# A nanobody against a Geodermatophilaceae peptidase A2 domain

An aspartate projects from a loop near the target's N-terminus, beside a set of strands that makes up much of the binding site. The target is a peptidase A2 domain-containing protein from a Geodermatophilaceae bacterium, possibly just one domain of it, and the binder is a nanobody. All structures and outcomes here are computed, not measured.

Target: MADVWLDGLDTGPLACLVDTGALRTRFSRALAELAGIDVDTSVSHVVVVGGIEVSAAPALVSLRMQGADETLGWEATVWFCDPWPFPFQLLGLEGFLQHFRVTLSAYHEWLECHPET

Starting nanobody: QVQLQESGGGLVQAGGSLRLSCAASGTISRFFAMGWYRQAPGKEREFVATIFGRRFTDYADSVKGRFTISRDNAKNTVYLQMNSLKPEDTAVYYCAVIGPKGVVRANEMDYWGQGTQVTVSS

Structure prediction before any mutation:
């Protein structure tokens, strides 16, 4: 799990699962509302997330991560979904993995993210 | 390229307030981060404040609680509201911005303004 801050959200970081099987970064729609983010409902569509149908709409947002030595920021298109079936958010190819080289060890229960610059 | 125009500097008595502005223009119309640094004579340039996105703000400990950074993304303008000014705040204040790119490291500013003098008399 990675801690990610969403611009406009004062409640601390979001717990995020890095999901190499996901094409898109997806967060709960409630987070957009709390952060004052306007989603683009003109391109919304229905997808299946966690076994349920959800309505997803995108917004371009600023995200931040903090490591031991540095703070990294980036802009991402995030798809905000309602309803949302998880206690965590999902980091996918669009909006995350395109920007980072990710190394993980499931055996040791850690991951490292490095910018692809 | 990017042109940065600072304004709002000047002479003020201790305890007073100033508001600095910095407008960005040129071929780049969007910036990931905007911020302020300062340099007193004979000292190294030091970080004052940055804003990334809409509300991701960071402040130097020496100004926290007294200074407020904000930005107007439609105008590509960053502001620094400086309250409760002290003689130690005397410096040339520089505007700096980070242009669009993939991942941004904090404090890796791409473009710098010419600076505006702030002088706080006791």
């Amino acid at each position: 799990m990675a801690d990610v801050w969403l611009d406009g959200l004062d409640t601390g970081p979001l717990a995020c699962l890095v999901d190499t099987g996901a094409l898109r970064t997806r967060f709960s729609r409630a987070l957009a509302e709390l952060a004052g983010i306007d989603v683009d409902t003109s391109v919304s569509h229905v997808v299946v997330v966690g076994g349920i149908e959800v309505s997803a709409a995108p917004a371009l947002v600023s995200l931040r991560m903090q490591g031991a030595d540095e703070t990294l920021g980036w802009e991402a298109t995030v798809w905000f979904c309602d309803p949302w079936p998880f206690p965590f958010q999902l980091l996918g190819l669009e909006g995350f993995l395109q920007h980072f080289r990710v190394t993980l060890s499931a055996y040791h229960e850690w991951l490292e993210c490095h910018p692809e610059t | 390229q990017v042109q940065l125009q600072e304004s709002g500097g000047g002479l003020v008595q201790a305890g007073g307030s100033l508001r600095l502005s910095c407008a960005a223009s040129g071929t780049i119309s969007r910036f990931f981060a905007m911020g302020w640094y300062r340099q007193a004579p004979g000292k190294e340039r030091e970080f004052v404040a940055t804003i990334f996105g809409r509300r991701f703000t960071d402040y130097a400990d020496s100004v926290k609680g007294r200074f407020t950074i904000s930005r107007d993304n439609a105008k590509n303008t960053v502001y620094l509201q400086m309250n409760s000014l002290k003689p130690e705040d005397t410096a040339v204040y520089y505007c700096a911005v980070i242009g669009p790119k993939g991942v941004v490291r904090a404090n890796e500013m791409d473009y710098w303004g010419q600076g505006t003098q702030v002088t706080v008399s006791s």

Numbering is sequential along each chain, without antibody conventions. The nanobody's CDR2 meets that aspartate, Asp7, and the target strand from Ser62 to Arg64, while CDR3 runs along target Glu70 to Gly73. Each mutant is made from the current lead, initially the starting nanobody, and compared with it.

## 1. Arg54→Lys

With Arg54→Lys in CDR2, computed binding goes down. The arginine forms a salt bridge with target Asp7 and hydrogen-bonds to the backbones of Asp7 and Ala35. The mutant cannot be placed reliably. Lysine keeps the charge but probably cannot reproduce the guanidinium's spread of hydrogen bonds.

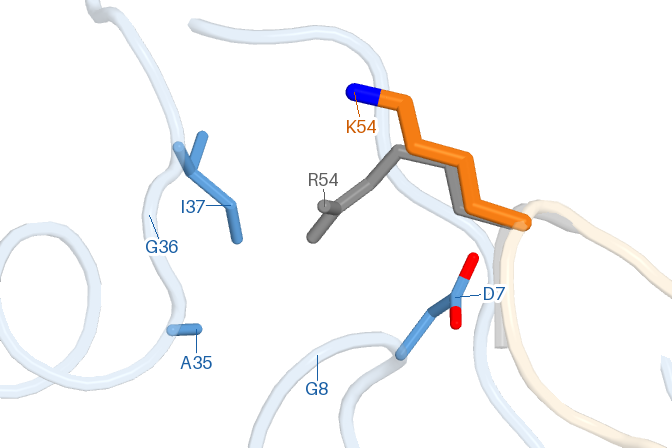
Arg54→Lys near target Asp7 and Ala35, with the old side chain gray, the new one orange and target residues blue. The close-ups each come from a single predicted structure, whose polar contacts are dashed; the text goes by what most predictions agree on, which may be fewer bonds.

## 2. Gly99→Val

Gly99→Val scores below the current lead. This CDR3 glycine has no consistent target contact and the mutant's pose is uncertain, so contacts offer no explanation. A branched residue may restrict the loop's backbone.

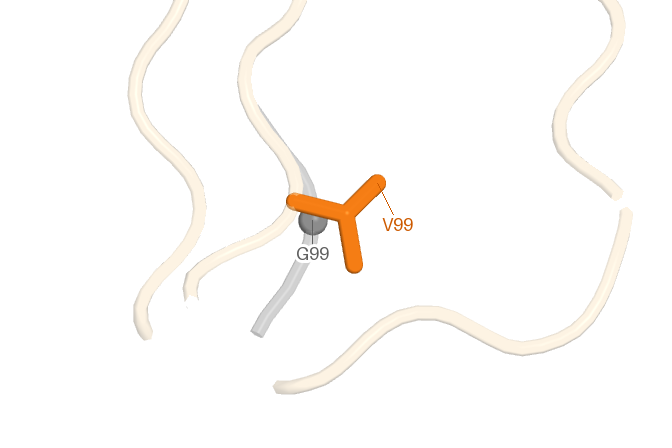
Gly99→Val, with no target residue near enough to draw.

## 3. Val104→Asn

Predicted affinity decreases sharply with Val104→Asn, and no dependable pose emerges. Val104, in CDR3, pairs backbone to backbone with target Gly73. Asparagine could make the same bond, but may be less suited to holding an extended strand.

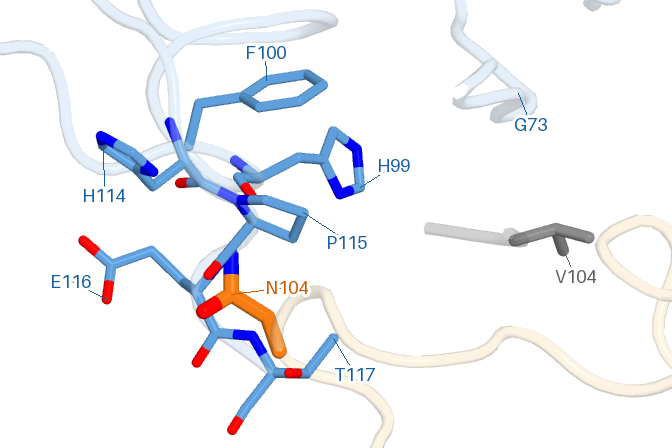
Val104→Asn, overlaid on the earlier pose, with target Gly73, His99, Phe100 and Pro115.

## 4. Gly53→Tyr

Gly53→Tyr scores far below the current lead. The CDR2 glycine only grazes target Asp7 and Ser62, and the mutant has no well-defined placement. There is probably no room for a ring here.

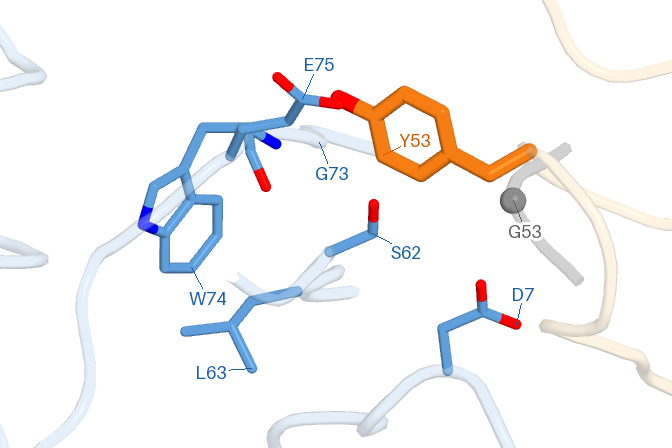
Gly53→Tyr beside target Asp7, Ser62 and Trp74.

## 5. Phe56→Trp

Computed binding goes down with Phe56→Trp. The CDR2 phenylalanine lies against target Trp5 to Asp7 and Ser62 to Arg64. With tryptophan the pose becomes unreliable, suggesting that the larger ring overfills this space.

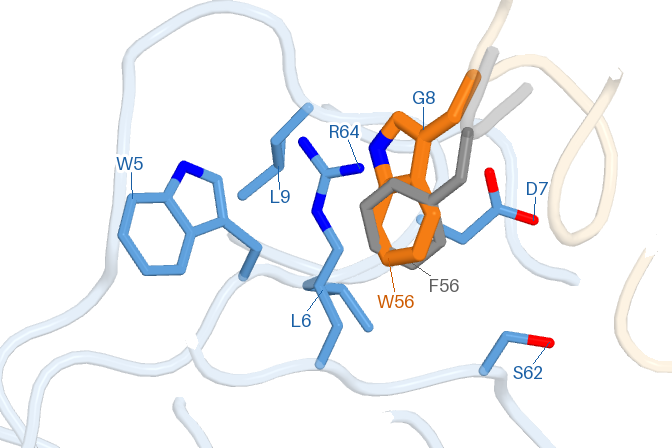
Phe56→Trp among target Trp5, Asp7, Ser62 and Arg64.

## 6. Phe52→Ile

For Phe52→Ile, also in CDR2, predicted affinity decreases steeply. The ring rests on target Ser62, Gly73 and Trp74, and the mutant does not dock convincingly. Isoleucine is hydrophobic too, but presumably lacks the flat face needed to cover these strands.

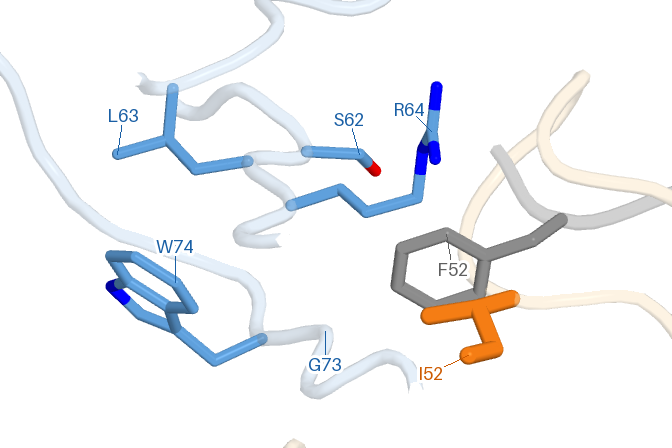
Phe52→Ile facing target Ser62, Gly73 and Trp74.

## 7. Met34→Leu + Ala106→Pro

Met34→Leu + Ala106→Pro scores far below the current lead, with its placement unresolved. Met34, in CDR1, makes no lasting target contact, whereas Ala106, in CDR3, shares a backbone hydrogen bond with target Thr71. Proline lacks an amide hydrogen and could break that pairing, though neither substitution is tested alone.

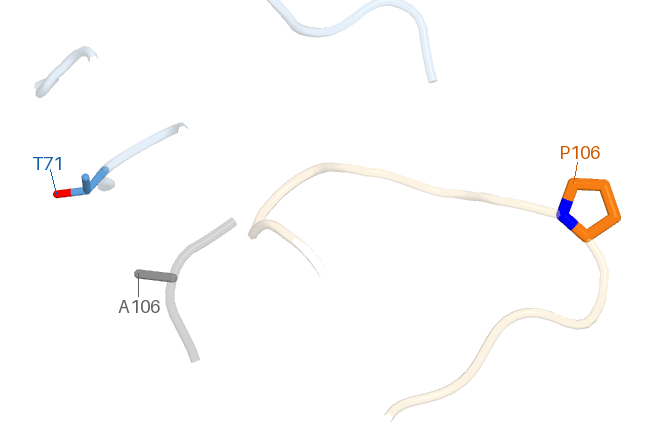
Ala106→Pro, overlaid on the earlier pose, next to target Thr71.

## 8. Arg55→Tyr + Gly102→Leu

Under Arg55→Tyr + Gly102→Leu, computed binding goes down and the pose is left in doubt. Arg55, in CDR2, bonds through its backbone to target Asp7 and leans on Gly8. Gly102, in CDR3, skims target Gly73, Trp74 and His99. Lost charge near the aspartate or crowding by leucine could be responsible.

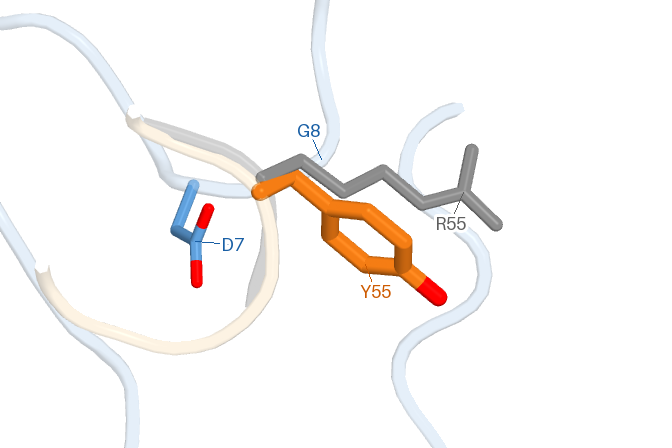
Arg55→Tyr beside target Asp7 and Gly8.

## 9. Phe52→Val + Val104→Trp

Predicted affinity decreases greatly for Phe52→Val + Val104→Trp, which finds no credible pose. It removes the ring over target Ser62, Gly73 and Trp74 and adds bulk where the nanobody's backbone pairs with Gly73. Both positions have already proved sensitive, so either could account for the loss.

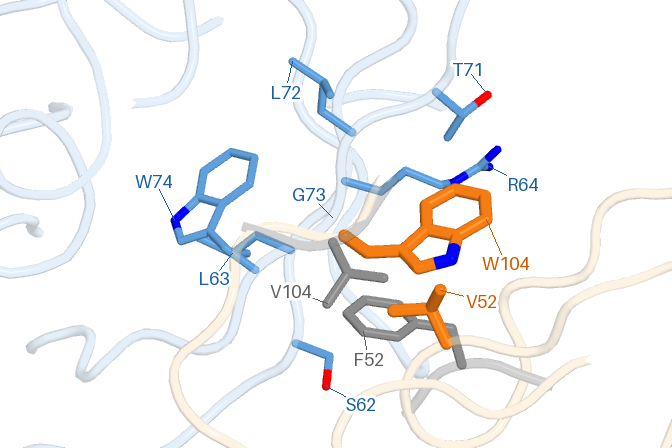
Phe52→Val + Val104→Trp near target Ser62, Gly73 and Trp74.

## 10. Phe56→Leu + Pro100→Ser

With Phe56→Leu + Pro100→Ser, computed binding goes up, and both substitutions enter the current lead. Leucine keeps the ring's packing except against target Leu6, and gains a hydrogen bond from its backbone to Asp7. Position 100 in CDR3 has no stable contact before or after.

Nearby, the nanobody's Phe32 gains target Gly73 and Trp74, while its Phe52 trades Ser62 and Trp74 for Thr71. A smaller residue at 56 may let the interface resettle, consistent with the tryptophan result, but the serine could also contribute.

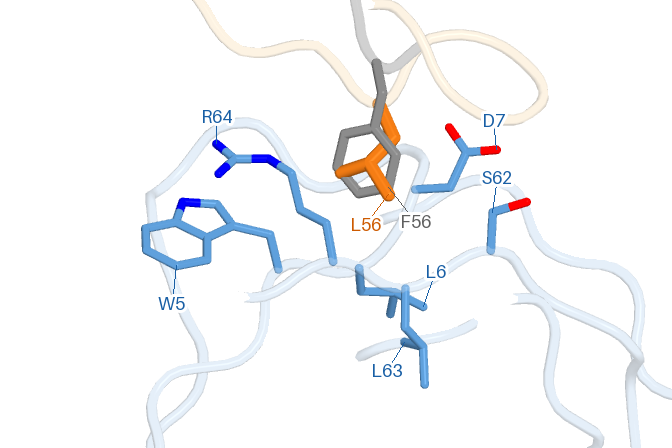
Phe56→Leu among target Trp5, Asp7, Ser62 and Arg64.

## 11. Ile98→Ser

Ile98→Ser scores far above the current lead and is carried forward. Neither residue makes steady contact with the target, but the nanobody's Ser100 now packs against target Glu75. The effect is probably indirect: less bulk at the base of CDR3 may let the loop sit better.

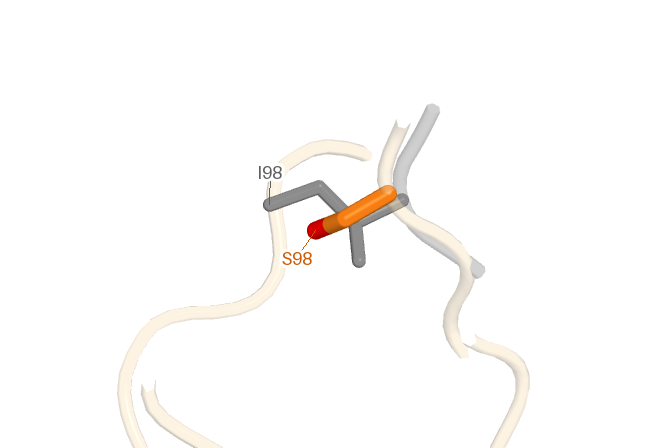
Ile98→Ser, with no target residue within drawing range.

## 12. Ala106→Leu

Predicted affinity decreases with Ala106→Leu. Leucine retains the backbone bond and packing with target Thr71 and also reaches Glu70. The contacts do not explain the drop, though a long nonpolar side chain may sit poorly beside that carboxylate.

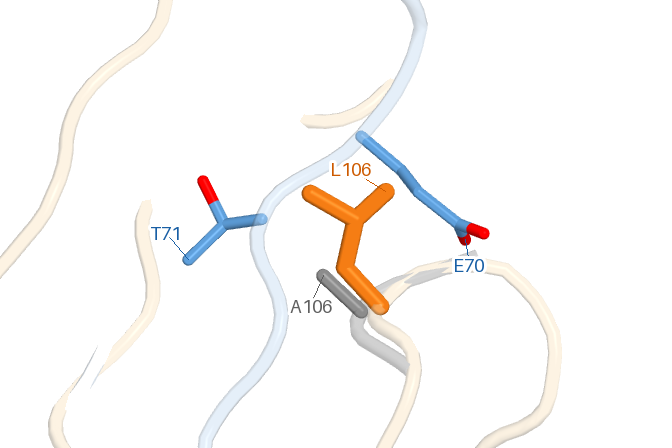
Ala106→Leu against target Glu70 and Thr71.

## 13. Gly53→Asp

Gly53→Asp sends computed binding down. Where glycine hardly meets the target, aspartate packs and hydrogen-bonds with Ser62, but also brings negative charge close to target Asp7. Repulsion likely outweighs the new bond and, given the tyrosine result, space may be limiting too.

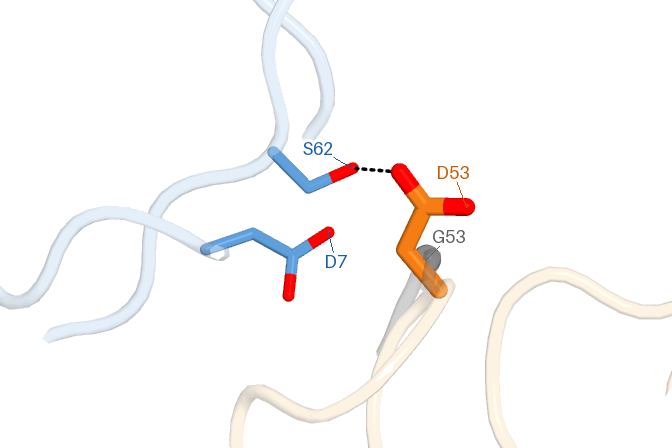
Gly53→Asp near target Asp7 and Ser62.

## 14. Asp58→Ile

Asp58→Ile, in CDR2, scores below the current lead. Isoleucine still packs against target Arg64 and adds Thr71, but gives up the salt bridge to Arg64. The nanobody's Arg105 and Asn107 also lose contacts with target Glu70, so the charge pair may help position the wider interface.

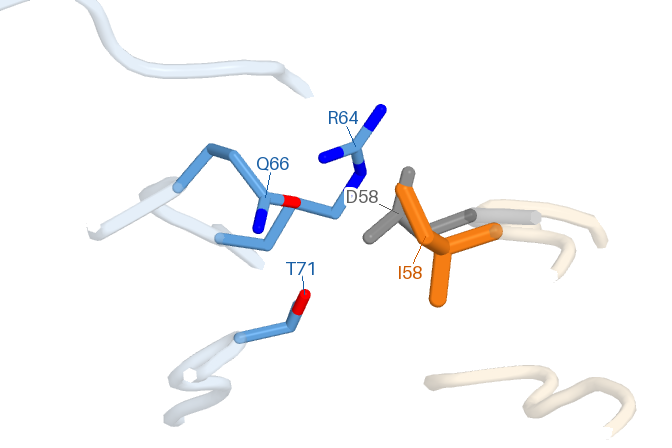
Asp58→Ile with target Arg64, Gln66 and Thr71.

## 15. Thr50→Ile

Predicted affinity increases with Thr50→Ile, which joins the current lead. Both residues, at the start of CDR2, only brush target Thr71, so contacts do not account for the gain. Isoleucine may support the loop better from within the nanobody.

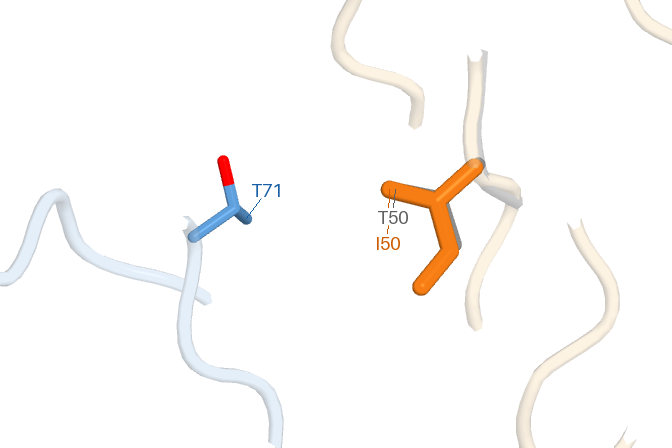
Thr50→Ile near target Thr71.

## 16. Thr57→Ser + Ala106→Val

Thr57→Ser + Ala106→Val leaves computed binding essentially unchanged and is not kept. Ser57, in CDR2, preserves threonine's backbone hydrogen bond to target Arg64. Val106 keeps the contacts with target Thr71 and adds a bond from its backbone to Glu70, without net benefit.

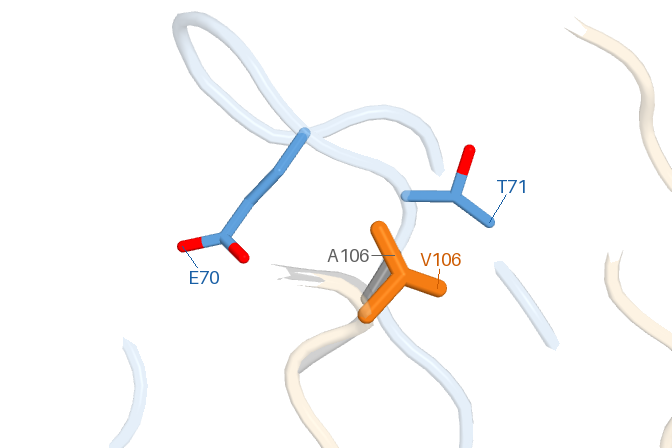
Ala106→Val beside target Glu70 and Thr71.

## 17. Ile50→Pro + Phe52→Tyr

For Ile50→Pro + Phe52→Tyr, computed binding goes down. Proline packs more closely on target Thr71, and tyrosine covers Arg64, Thr71 and Gly73 just as phenylalanine does. No lost contact explains this. Proline may distort the strand, or the hydroxyl may be awkward to accommodate.

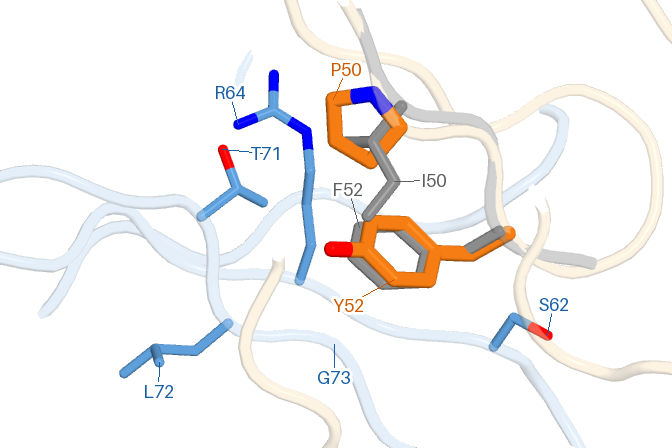
Ile50→Pro + Phe52→Tyr facing target Arg64, Thr71 and Gly73.

## 18. Ala106→Val

Alone, Ala106→Val scores level with the current lead, so alanine stays. Valine again holds the contacts with target Thr71 and adds the backbone bond to Glu70. Comparison with mutant 16 suggests that Thr57→Ser is also roughly neutral.

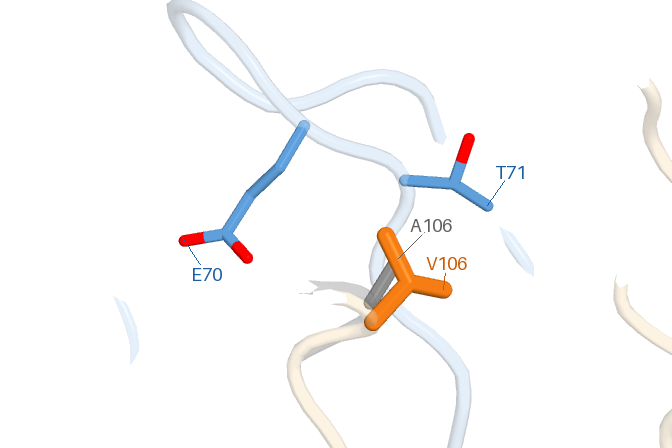
Ala106→Val with target Glu70 and Thr71.

## What the target wants

The best design is mutant 15, carrying Thr50→Ile + Phe56→Leu + Ile98→Ser + Pro100→Ser. It scores far above the starting nanobody, and its interface is modelled with confidence.

Final nanobody: QVQLQESGGGLVQAGGSLRLSCAASGTISRFFAMGWYRQAPGKEREFVAIIFGRRLTDYADSVKGRFTISRDNAKNTVYLQMNSLKPEDTAVYYCAVSGSKGVVRANEMDYWGQGTQVTVSS

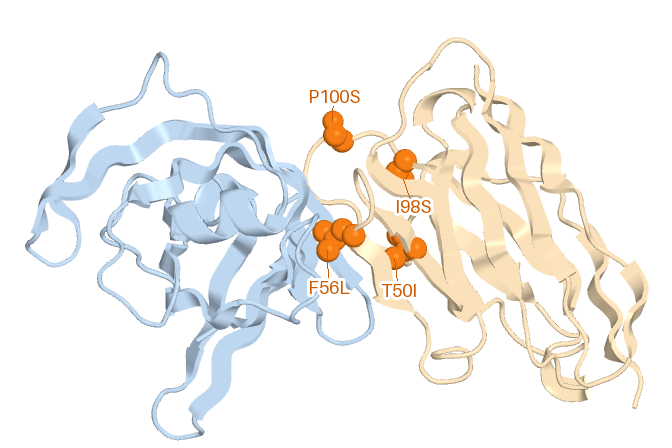
The final complex, with the target pale blue, the nanobody pale orange and substituted side chains as orange spheres.

In CDR2, the predictions favor complementary charges: Arg54 against target Asp7, and Asp58 against target Arg64. Between them they prefer a flat phenylalanine at 52, glycine at 53 and a moderate hydrophobe at 56, although leucine there is only tested alongside Ser100. Isoleucine at 50 is preferred to threonine.

In CDR3, they favor backbone pairing with target Gly73 and Thr71, through Val104 and a small residue, alanine or valine, at 106. They also favor Gly99 and a serine at 98, neither in steady contact with the target, while Ser100 ends up hydrogen-bonded to target Glu75.

Other contacts go untested. The nanobody's Val103 sits against target Leu72, His99, Phe100 and Pro115, its Arg105 forms a salt bridge with Glu70, and its Phe32 covers Ser62 and Gly73 to Glu75.

The predictions argue against bulk at nanobody positions 53, 56 and 106, negative charge beside target Asp7, and replacing either CDR2 salt-bridge residue. Prolines at 50 and 106 are suspect, though neither is isolated. Extra contacts alone do not reliably raise predicted affinity at this site.